Nanobody replacements against a nucleotidyltransferase domain-containing protein

A glutamate on a strand near the C-terminus of the target, a nucleotidyltransferase domain-containing protein, stood out in the starting complex: arginines from both CDR1 and CDR2 of the nanobody converged on it. Nearby lay hydrophobic side chains from strands and helices. All structures and effects described here came from computational predictions assessed at the binding interface, and none was measured.

Target sequence: MDKHLSKTDCFSGYPKEISDIVSKLKEFYKPEMVILFGSWARGDYSEGSDVDFLIVKRTKRRPLWRRVDVRRIVGTDIPMDVVVYTPREFEELQKSGSAFLKDVLKEGKILYEKG

Starting nanobody: QVQLVESGGGLVQAGDSLRLSCAASGRTSSIRAMAWFRQAPGKEREFVAAIRLKFSITYYADSVRGRFTISKDNAKNTVNLRMNSLKSEDTAIYYCAASSGYDLGGLPYAGYYEYWGQGTQVTVSS

Predicted complex (target, then binder):
């Protein structure tokens, strides 16, 4: 049960595939935060719906390469959409009032937060 | 085991400002969010504002948006509520609350919070 999860992990009650993704990100990508959003976070997903992740990660990689890095680490067949922001980008989007980020932060679920 | 202590309440006139502070102590490393709720006499406790501590993500009830500001002091495990343009309707006991939870949708709900302070009275006279 807990050998790959700690009591700070917050994704209890999600399918094993989601918890596996988050565990790999925590161990091998080491992000600042992983947020599930979209239909999976709302609970209104259907079969085949993409799993939507917003990841905050300290990195110098350009945005396209960040998505590639994540998919290589995770190695899943599950339909997955990923957006990766640096801490600075995340903070700037909050300040500027990004509509996308407002929606994510309203309904999203934090599945990992570096402590 | 976390203890929360509010301070800064008092009697003020409509239009005035106040700053409330909430100091957290004990096993605070698991705390991810802090919030203010308030309860007026004869009314149910209502959400005022919340902050997630990492990246200072803030949320406000519509009744206070634009007038109140929640912020954190990183040096002291302290969360502040600056209340501007106070109205008689803001009269209430203000409670600090803290949560170790990860659900962003739960922040406006009292049941989301495991730890509560004893409250501080704010009275706004006309």
């Amino acid at each position: 049960m807990d050998k790959h999860l700690s009591k700070t992990d917050c994704f209890s009650g999600y399918p094993k595939e989601i918890s596996d993704i988050v565990s790999k990100l925590k161990e091998f990508y080491k992000p600042e935060m992983v947020i599930l959003f979209g239909s999976w976070a709302r609970g209104d997903y259907s079969e085949g719906s993409d799993v939507d992740f917003l990841i905050v990660k300290r990195t110098k990689r350009r945005p396209l390469w960040r998505r590639v890095d994540v998919r290589r680490i995770v190695g899943t067949d599950i339909p997955m959409d990923v957006v990766v922001y640096t801490p600075r980008e995340f903070e700037e989007l909050q300040k500027s009032g990004s509509a996308f980020l407002k929606d994510v932060l309203k309904e999203g679920k934090i599945l990992y937060e570096k402590g | 085991q976390v203890q929360l202590v509010e301070s800064g309440g008092g009697l003020v006139q409509a239009g005035d400002s106040l700053r409330l502070s909430c100091a957290a102590s004990g096993r605070t490393s698991s705390i991810r969010a802090m919030a203010w709720f308030r309860q007026a006499p004869g009314k149910e406790r209502e959400f005022v504002a919340a902050i997630r501590l990492k990246f200072s993500i803030t949320y406000y009830a519509d009744s206070v948006r634009g007038r109140f500001t929640i912020s954190k002091d990183n040096a002291k495990n302290t969360v502040n509520l600056r209340m501007n343009s106070l109205k008689s309707e803001d009269t209430a006991i203000y409670y600090c609350a803290a949560s170790s939870g990860y659900d962003l949708g739960g922040l406006p709900y009292a049941g989301y919070y495991e730890y509560w302070g004893q409250g501080t009275q704010v009275t706004v006279s006309s």

Residues are numbered sequentially along each chain, without an antibody numbering scheme. The glutamate was target Glu113, paired with binder Arg32 and Arg52. Each mutant was built on and compared with the reference, meaning the best design up to that point.

Mutant 1. With p.Tyr112Glu in CDR3, the nanobody outperformed the starting design in silico by a wide margin and became the reference. Binder Tyr112 had made no steady contact with the target, and the glutamate only grazed target Lys7. Elsewhere, binder Leu104 reached target Ile35, while binder Phe55 lost touch with target Glu91. An acid near a lysine may have helped, but such small contact changes did not explain so large a gain.

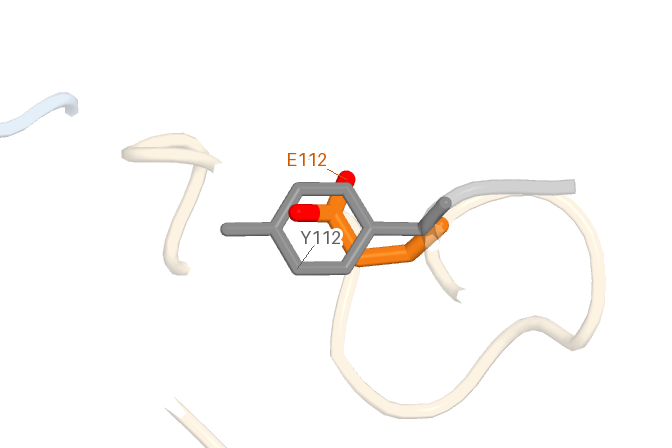
Close-up of p.Tyr112Glu, with the old side chain in gray and the new one in orange; target residues, blue in these views, were too distant to be drawn here. Throughout, dashed lines are the polar contacts of just the one model drawn; the text goes by what most predictions agree on, which may be fewer bonds.

Mutant 2. The CDR3 replacement p.Glu114Asp performed on a par with the reference in silico and was not kept. Binder Glu114 had rested against target Lys7, whereas aspartate, with the same charge and one methylene less, made no steady contact. That interaction apparently contributed little.

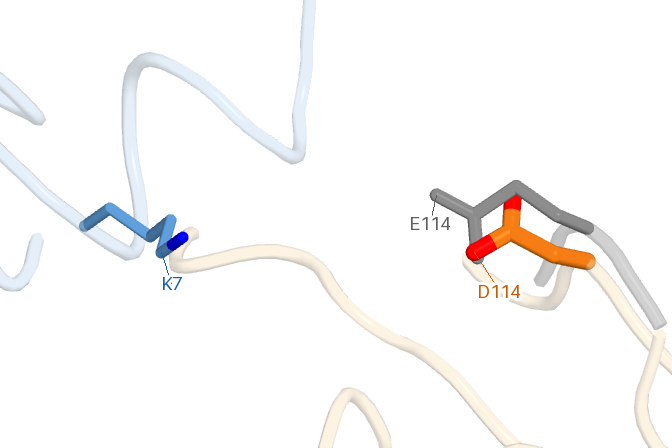
Close-up of p.Glu114Asp with target Lys7.

Mutant 3. Also in CDR3, p.Leu104Ile underperformed badly in silico. Binder Leu104 had nestled among target Ile35, Leu105, Gly108 and Ile110, its backbone hydrogen-bonded to that of Gly108. Isoleucine retained only the Ile110 contact. Binder Tyr102 also lost its backbone hydrogen bond to target Ile110, although it gained contact with Glu113. Isoleucine branches at the beta carbon, closer to the backbone than leucine does, and that shape probably unsettled the loop.

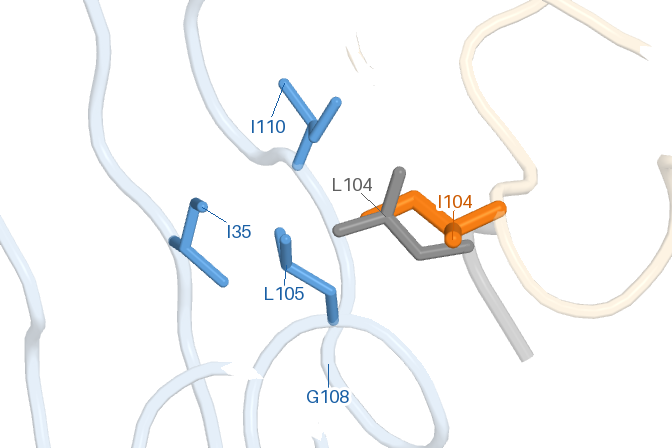
Close-up of p.Leu104Ile with target Ile35, Leu105, Gly108 and Ile110.

Mutant 4. In CDR2, p.Lys54Tyr roughly matched the reference in silico, so the lysine stayed. Binder Lys54 had formed a salt bridge with target Glu32, touched Glu113 and hydrogen-bonded to the backbone of Lys114. Tyrosine instead hydrogen-bonded to Glu32 and lay against Glu113, Lys114 and Gly115. Binder Ile57 picked up target Met33, and a backbone hydrogen bond to target Gln94 shifted from binder Phe55 to Thr58. The added packing seemed merely to offset the lost salt bridge.

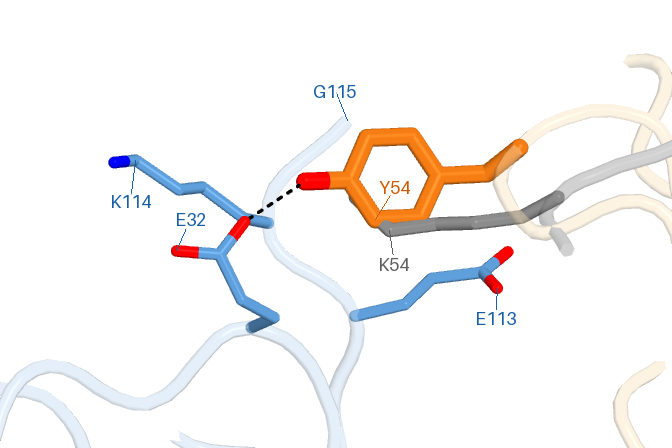
Close-up of p.Lys54Tyr with target Glu32, Glu113, Lys114 and Gly115.

Mutant 5. No clear difference emerged in silico with p.Glu114Gln, and it was set aside. Glutamine preserved the length of the binder's glutamate but removed its charge, and the contact with target Lys7 disappeared. As with aspartate, that loss seemed to cost little.

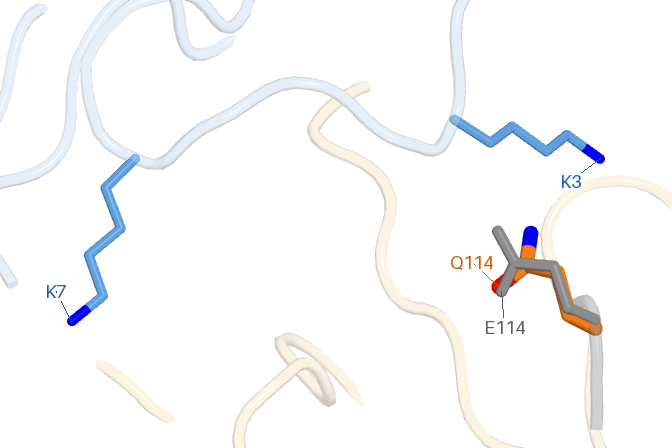
Close-up of p.Glu114Gln with target Lys3 and Lys7.

Mutant 6. The mutant carrying p.Tyr102Ile in CDR3 severely underperformed the reference in silico. Binder Tyr102 had lain against target Thr8, Cys10 and Ile110, with a hydrogen bond between its backbone and that of Ile110. With isoleucine, the nanobody could not be placed reliably on the target. A shorter, branched side chain presumably could not cover the surface that the flat ring had spanned.

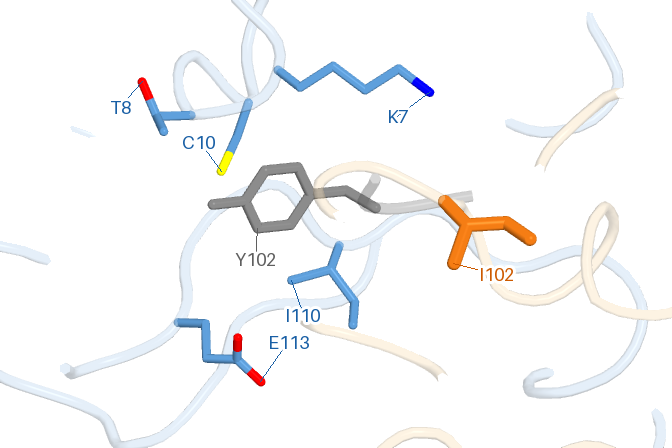
Close-up of p.Tyr102Ile, laid onto the earlier design's pose, with target Lys7, Thr8, Cys10, Ile110 and Glu113.

Mutant 7. Introducing p.Leu104Tyr made the design underperform heavily in silico. Where binder Leu104 had fitted among target Ile35, Leu105, Gly108 and Ile110, tyrosine yielded no trustworthy model of the complex. Its larger ring and polar hydroxyl may have been too much for this hydrophobic patch. Together with the isoleucine result, this suggested a need for a closely matched shape.

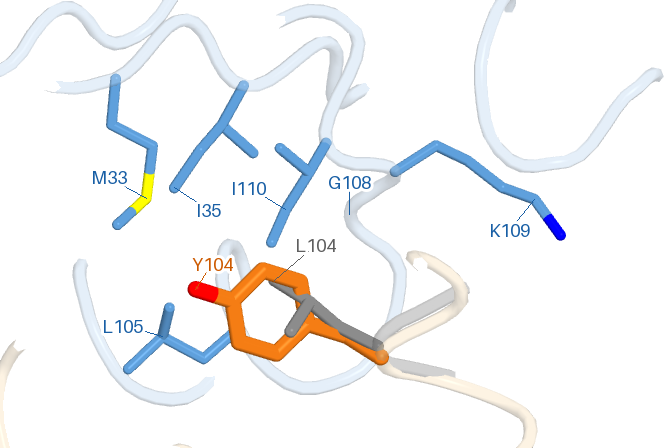
Close-up of p.Leu104Tyr with target Met33, Ile35, Leu105, Gly108, Lys109 and Ile110.

Mutant 8. The CDR2 replacement p.Arg52Tyr outperformed the reference in silico and was carried forward. Binder Arg52 had leaned on target Ile110 and formed a salt bridge with Glu113. Tyrosine lay against both and hydrogen-bonded to Glu113, so it plausibly suited a spot where a hydrophobic side chain adjoined an acid. Binder Lys54 gained contact with target Met33 but lost its salt bridge to Glu32, and binder Leu104 no longer touched target Leu105.

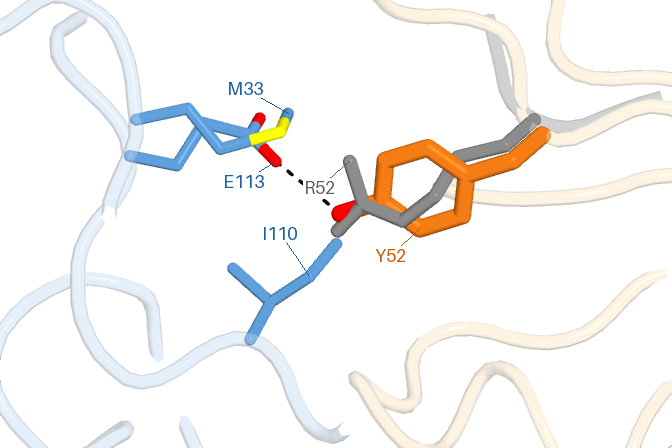
Close-up of p.Arg52Tyr with target Met33, Ile110 and Glu113.

Mutant 9. In silico, p.Gly105Leu in CDR3 underperformed by a large margin. The backbone of binder Gly105 had hydrogen-bonded to that of target Gly108, but the leucine mutant gave no dependable binding arrangement. Glycine permits close approach and backbone angles that other residues tolerate poorly, and either property may have been needed here.

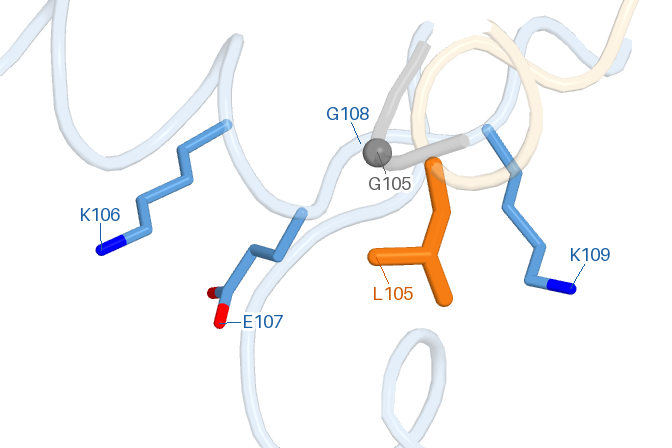
Close-up of p.Gly105Leu with target Lys106, Glu107, Gly108 and Lys109.

Mutant 10. With p.Leu104Val, the nanobody greatly underperformed the reference in silico. Binder Leu104 had contacted target Ile35, Gly108 and Ile110 and kept its backbone bond to Gly108; with valine, the placement of the nanobody became uncertain. Valine is shorter and, like isoleucine, beta-branched. Since smaller, isomeric and larger side chains had all fared poorly, leucine's particular reach and shape appeared to matter.

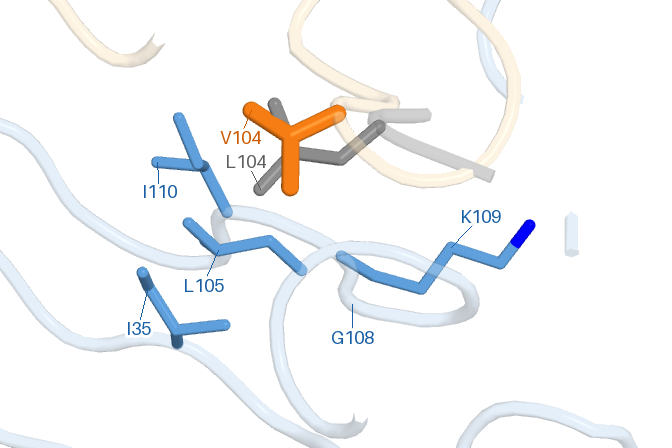
Close-up of p.Leu104Val with target Ile35, Leu105, Gly108, Lys109 and Ile110.

Mutant 11. Made this time alongside Tyr52, p.Lys54Tyr outperformed the reference in silico and joined the design. Binder Lys54 had been touching target Met33 and Glu113 and hydrogen-bonding to the backbone of Lys114. Tyrosine hydrogen-bonded to both the side chain and the backbone of Glu32 and lay against Met33, Glu113 and Gly115, while binder Tyr52 gave up its packing against Glu113. Unlike in mutant 4, the lysine had no salt bridge left to lose, which may explain why the same replacement now helped.

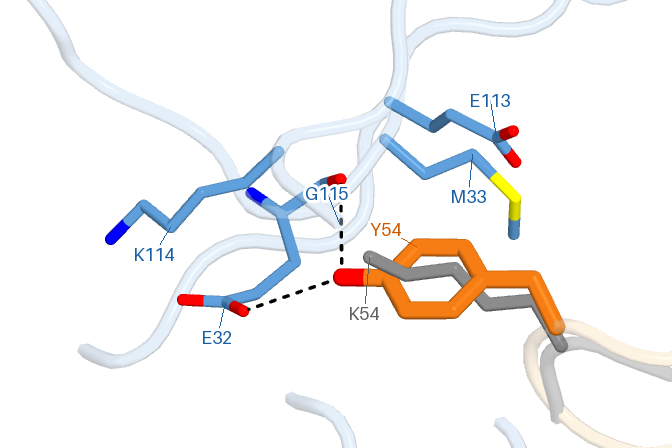
Close-up of p.Lys54Tyr with target Glu32, Met33, Glu113, Lys114 and Gly115.

Mutant 12. The CDR2 replacement p.Ser56Ala left performance in silico essentially unchanged and was not adopted. Serine and alanine alike only brushed target Gln94, so the binder's hydroxyl here seemed dispensable.

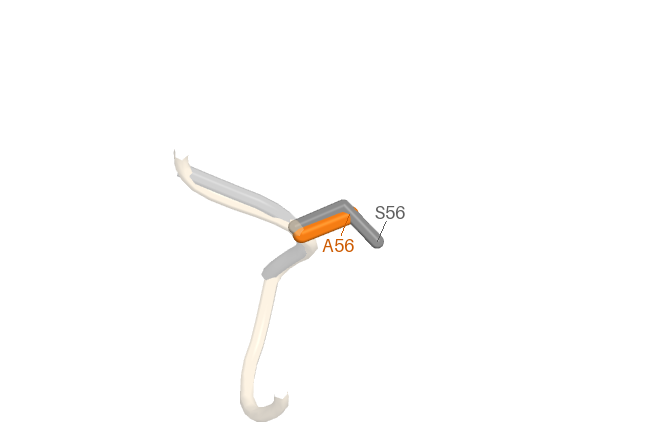
Close-up of p.Ser56Ala, with no target residue near enough to be drawn.

Mutant 13. Repeated on the current reference, p.Glu114Asp came out about level in silico and was not retained. Binder Glu114 by now rested against target His4, and the shorter aspartate again had no steady partner. This position appeared to be peripheral, whichever target residue it touched.

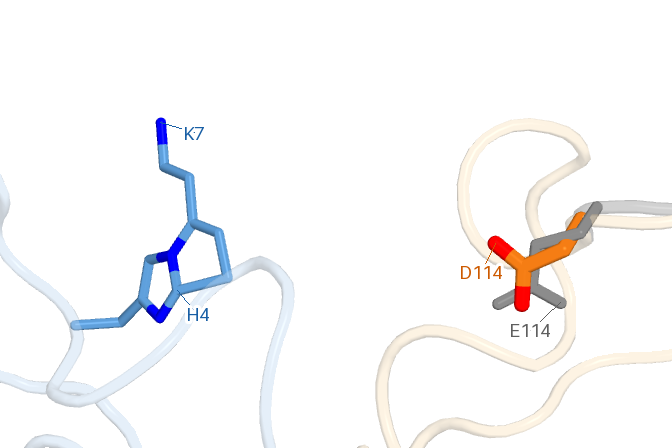
Close-up of p.Glu114Asp with target His4 and Lys7.

Mutant 14. In CDR2, p.Phe55Asp sharply underperformed in silico. Binder Phe55 had sat among target Glu32, Met33, Val56, Pro87 and Phe90, with its backbone hydrogen-bonded to Gln94. Aspartate left the prediction without a reliable complex. It removed the ring and introduced a negative charge at a largely hydrophobic pocket bordered by glutamates, and both changes were probably unfavorable.

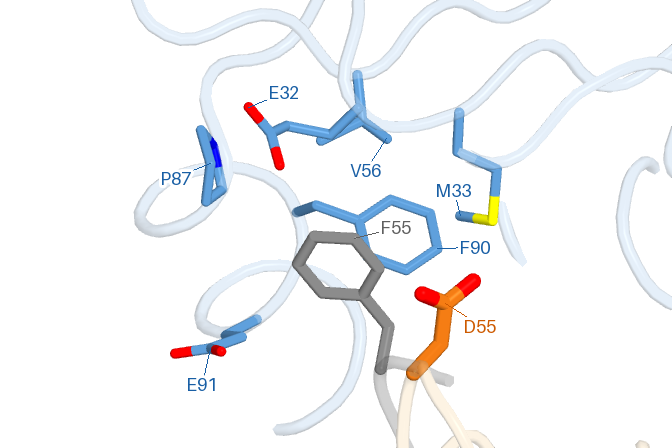
Close-up of p.Phe55Asp, laid onto the earlier design's pose, with target Glu32, Met33, Val56, Pro87, Phe90 and Glu91.

Mutant 15. The design with p.Ser56Thr underperformed the reference in silico. Serine had only skimmed target Gln94, whereas the backbones of binder Thr56 and Thr58 now hydrogen-bonded to it, and binder Tyr52 regained packing against target Glu113. However, binder Tyr54 lost its hydrogen bond to the side chain of target Glu32, and binder Phe55 lost both its Phe90 contact and its bond to Gln94. Because alanine had been tolerated, threonine's extra branch probably shifted the loop at the expense of its aromatic residues.

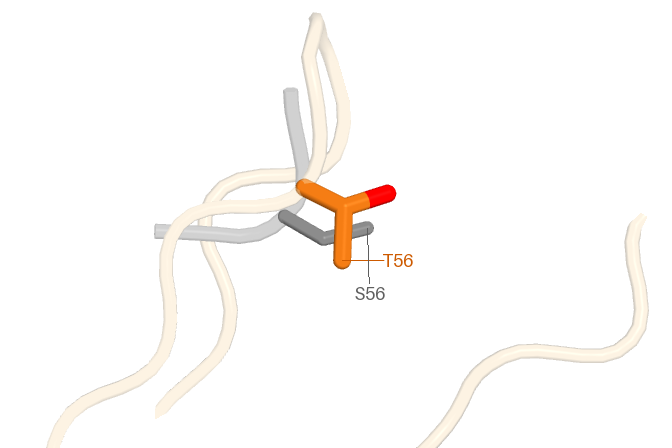
Close-up of p.Ser56Thr, with no target residue near enough to be drawn.

Mutant 16. With p.Phe55Tyr, the nanobody neither outperformed nor underperformed appreciably in silico, and phenylalanine was retained. Tyrosine still touched target Glu32, Met33, Pro87 and Phe90 and added a hydrogen bond to Glu32, but it lost the Val56 contact and the backbone bond to Gln94. Binder Tyr54 gained a hydrogen bond to the backbone of target Gly115. These exchanges apparently balanced, consistent with a pocket that accepted either ring.

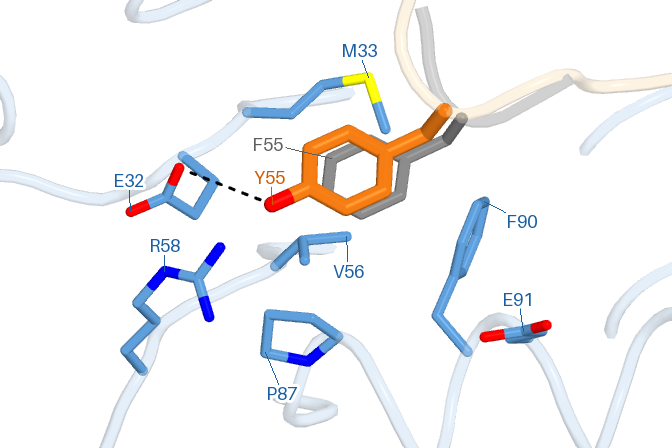
Close-up of p.Phe55Tyr with target Glu32, Met33, Val56, Arg58, Pro87, Phe90 and Glu91.

The best design overall was mutant 11, carrying p.Arg52Tyr+p.Lys54Tyr+p.Tyr112Glu. It far outperformed the starting nanobody in silico, and its interface was predicted with confidence.

Final nanobody: QVQLVESGGGLVQAGDSLRLSCAASGRTSSIRAMAWFRQAPGKEREFVAAIYLYFSITYYADSVRGRFTISKDNAKNTVNLRMNSLKSEDTAIYYCAASSGYDLGGLPYAGEYEYWGQGTQVTVSS

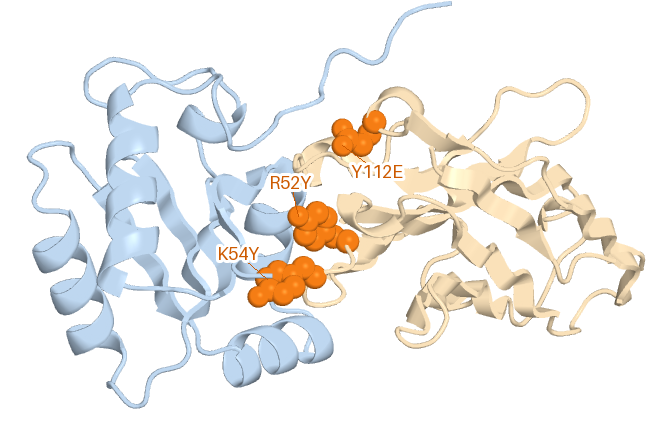
The whole final complex, with the target in pale blue, the binder in pale orange and side chains differing from the start as orange spheres.

For this target, the predictions favored aromatic side chains in CDR2: binder Tyr52 beside target Ile110 and Glu113, Tyr54 (once Tyr52 was present) beside target Glu32 and Met33, and phenylalanine or tyrosine at binder position 55, near target Pro87 and Phe90. In CDR3 they favored Tyr102, Leu104 and Gly105, whose backbones paired with target Ile110 and Gly108. Glutamate was preferred to tyrosine at binder position 112, for unclear reasons, while position 114 tolerated aspartate and glutamine. The salt bridges from binder Arg32 and Asp103 to target Glu113 and Lys109, respectively, persisted but went untested. In the binder, the predictions argued against an acid at 55, branching at 56, losing the ring at 102, reshaping the leucine at 104 and adding bulk at 105.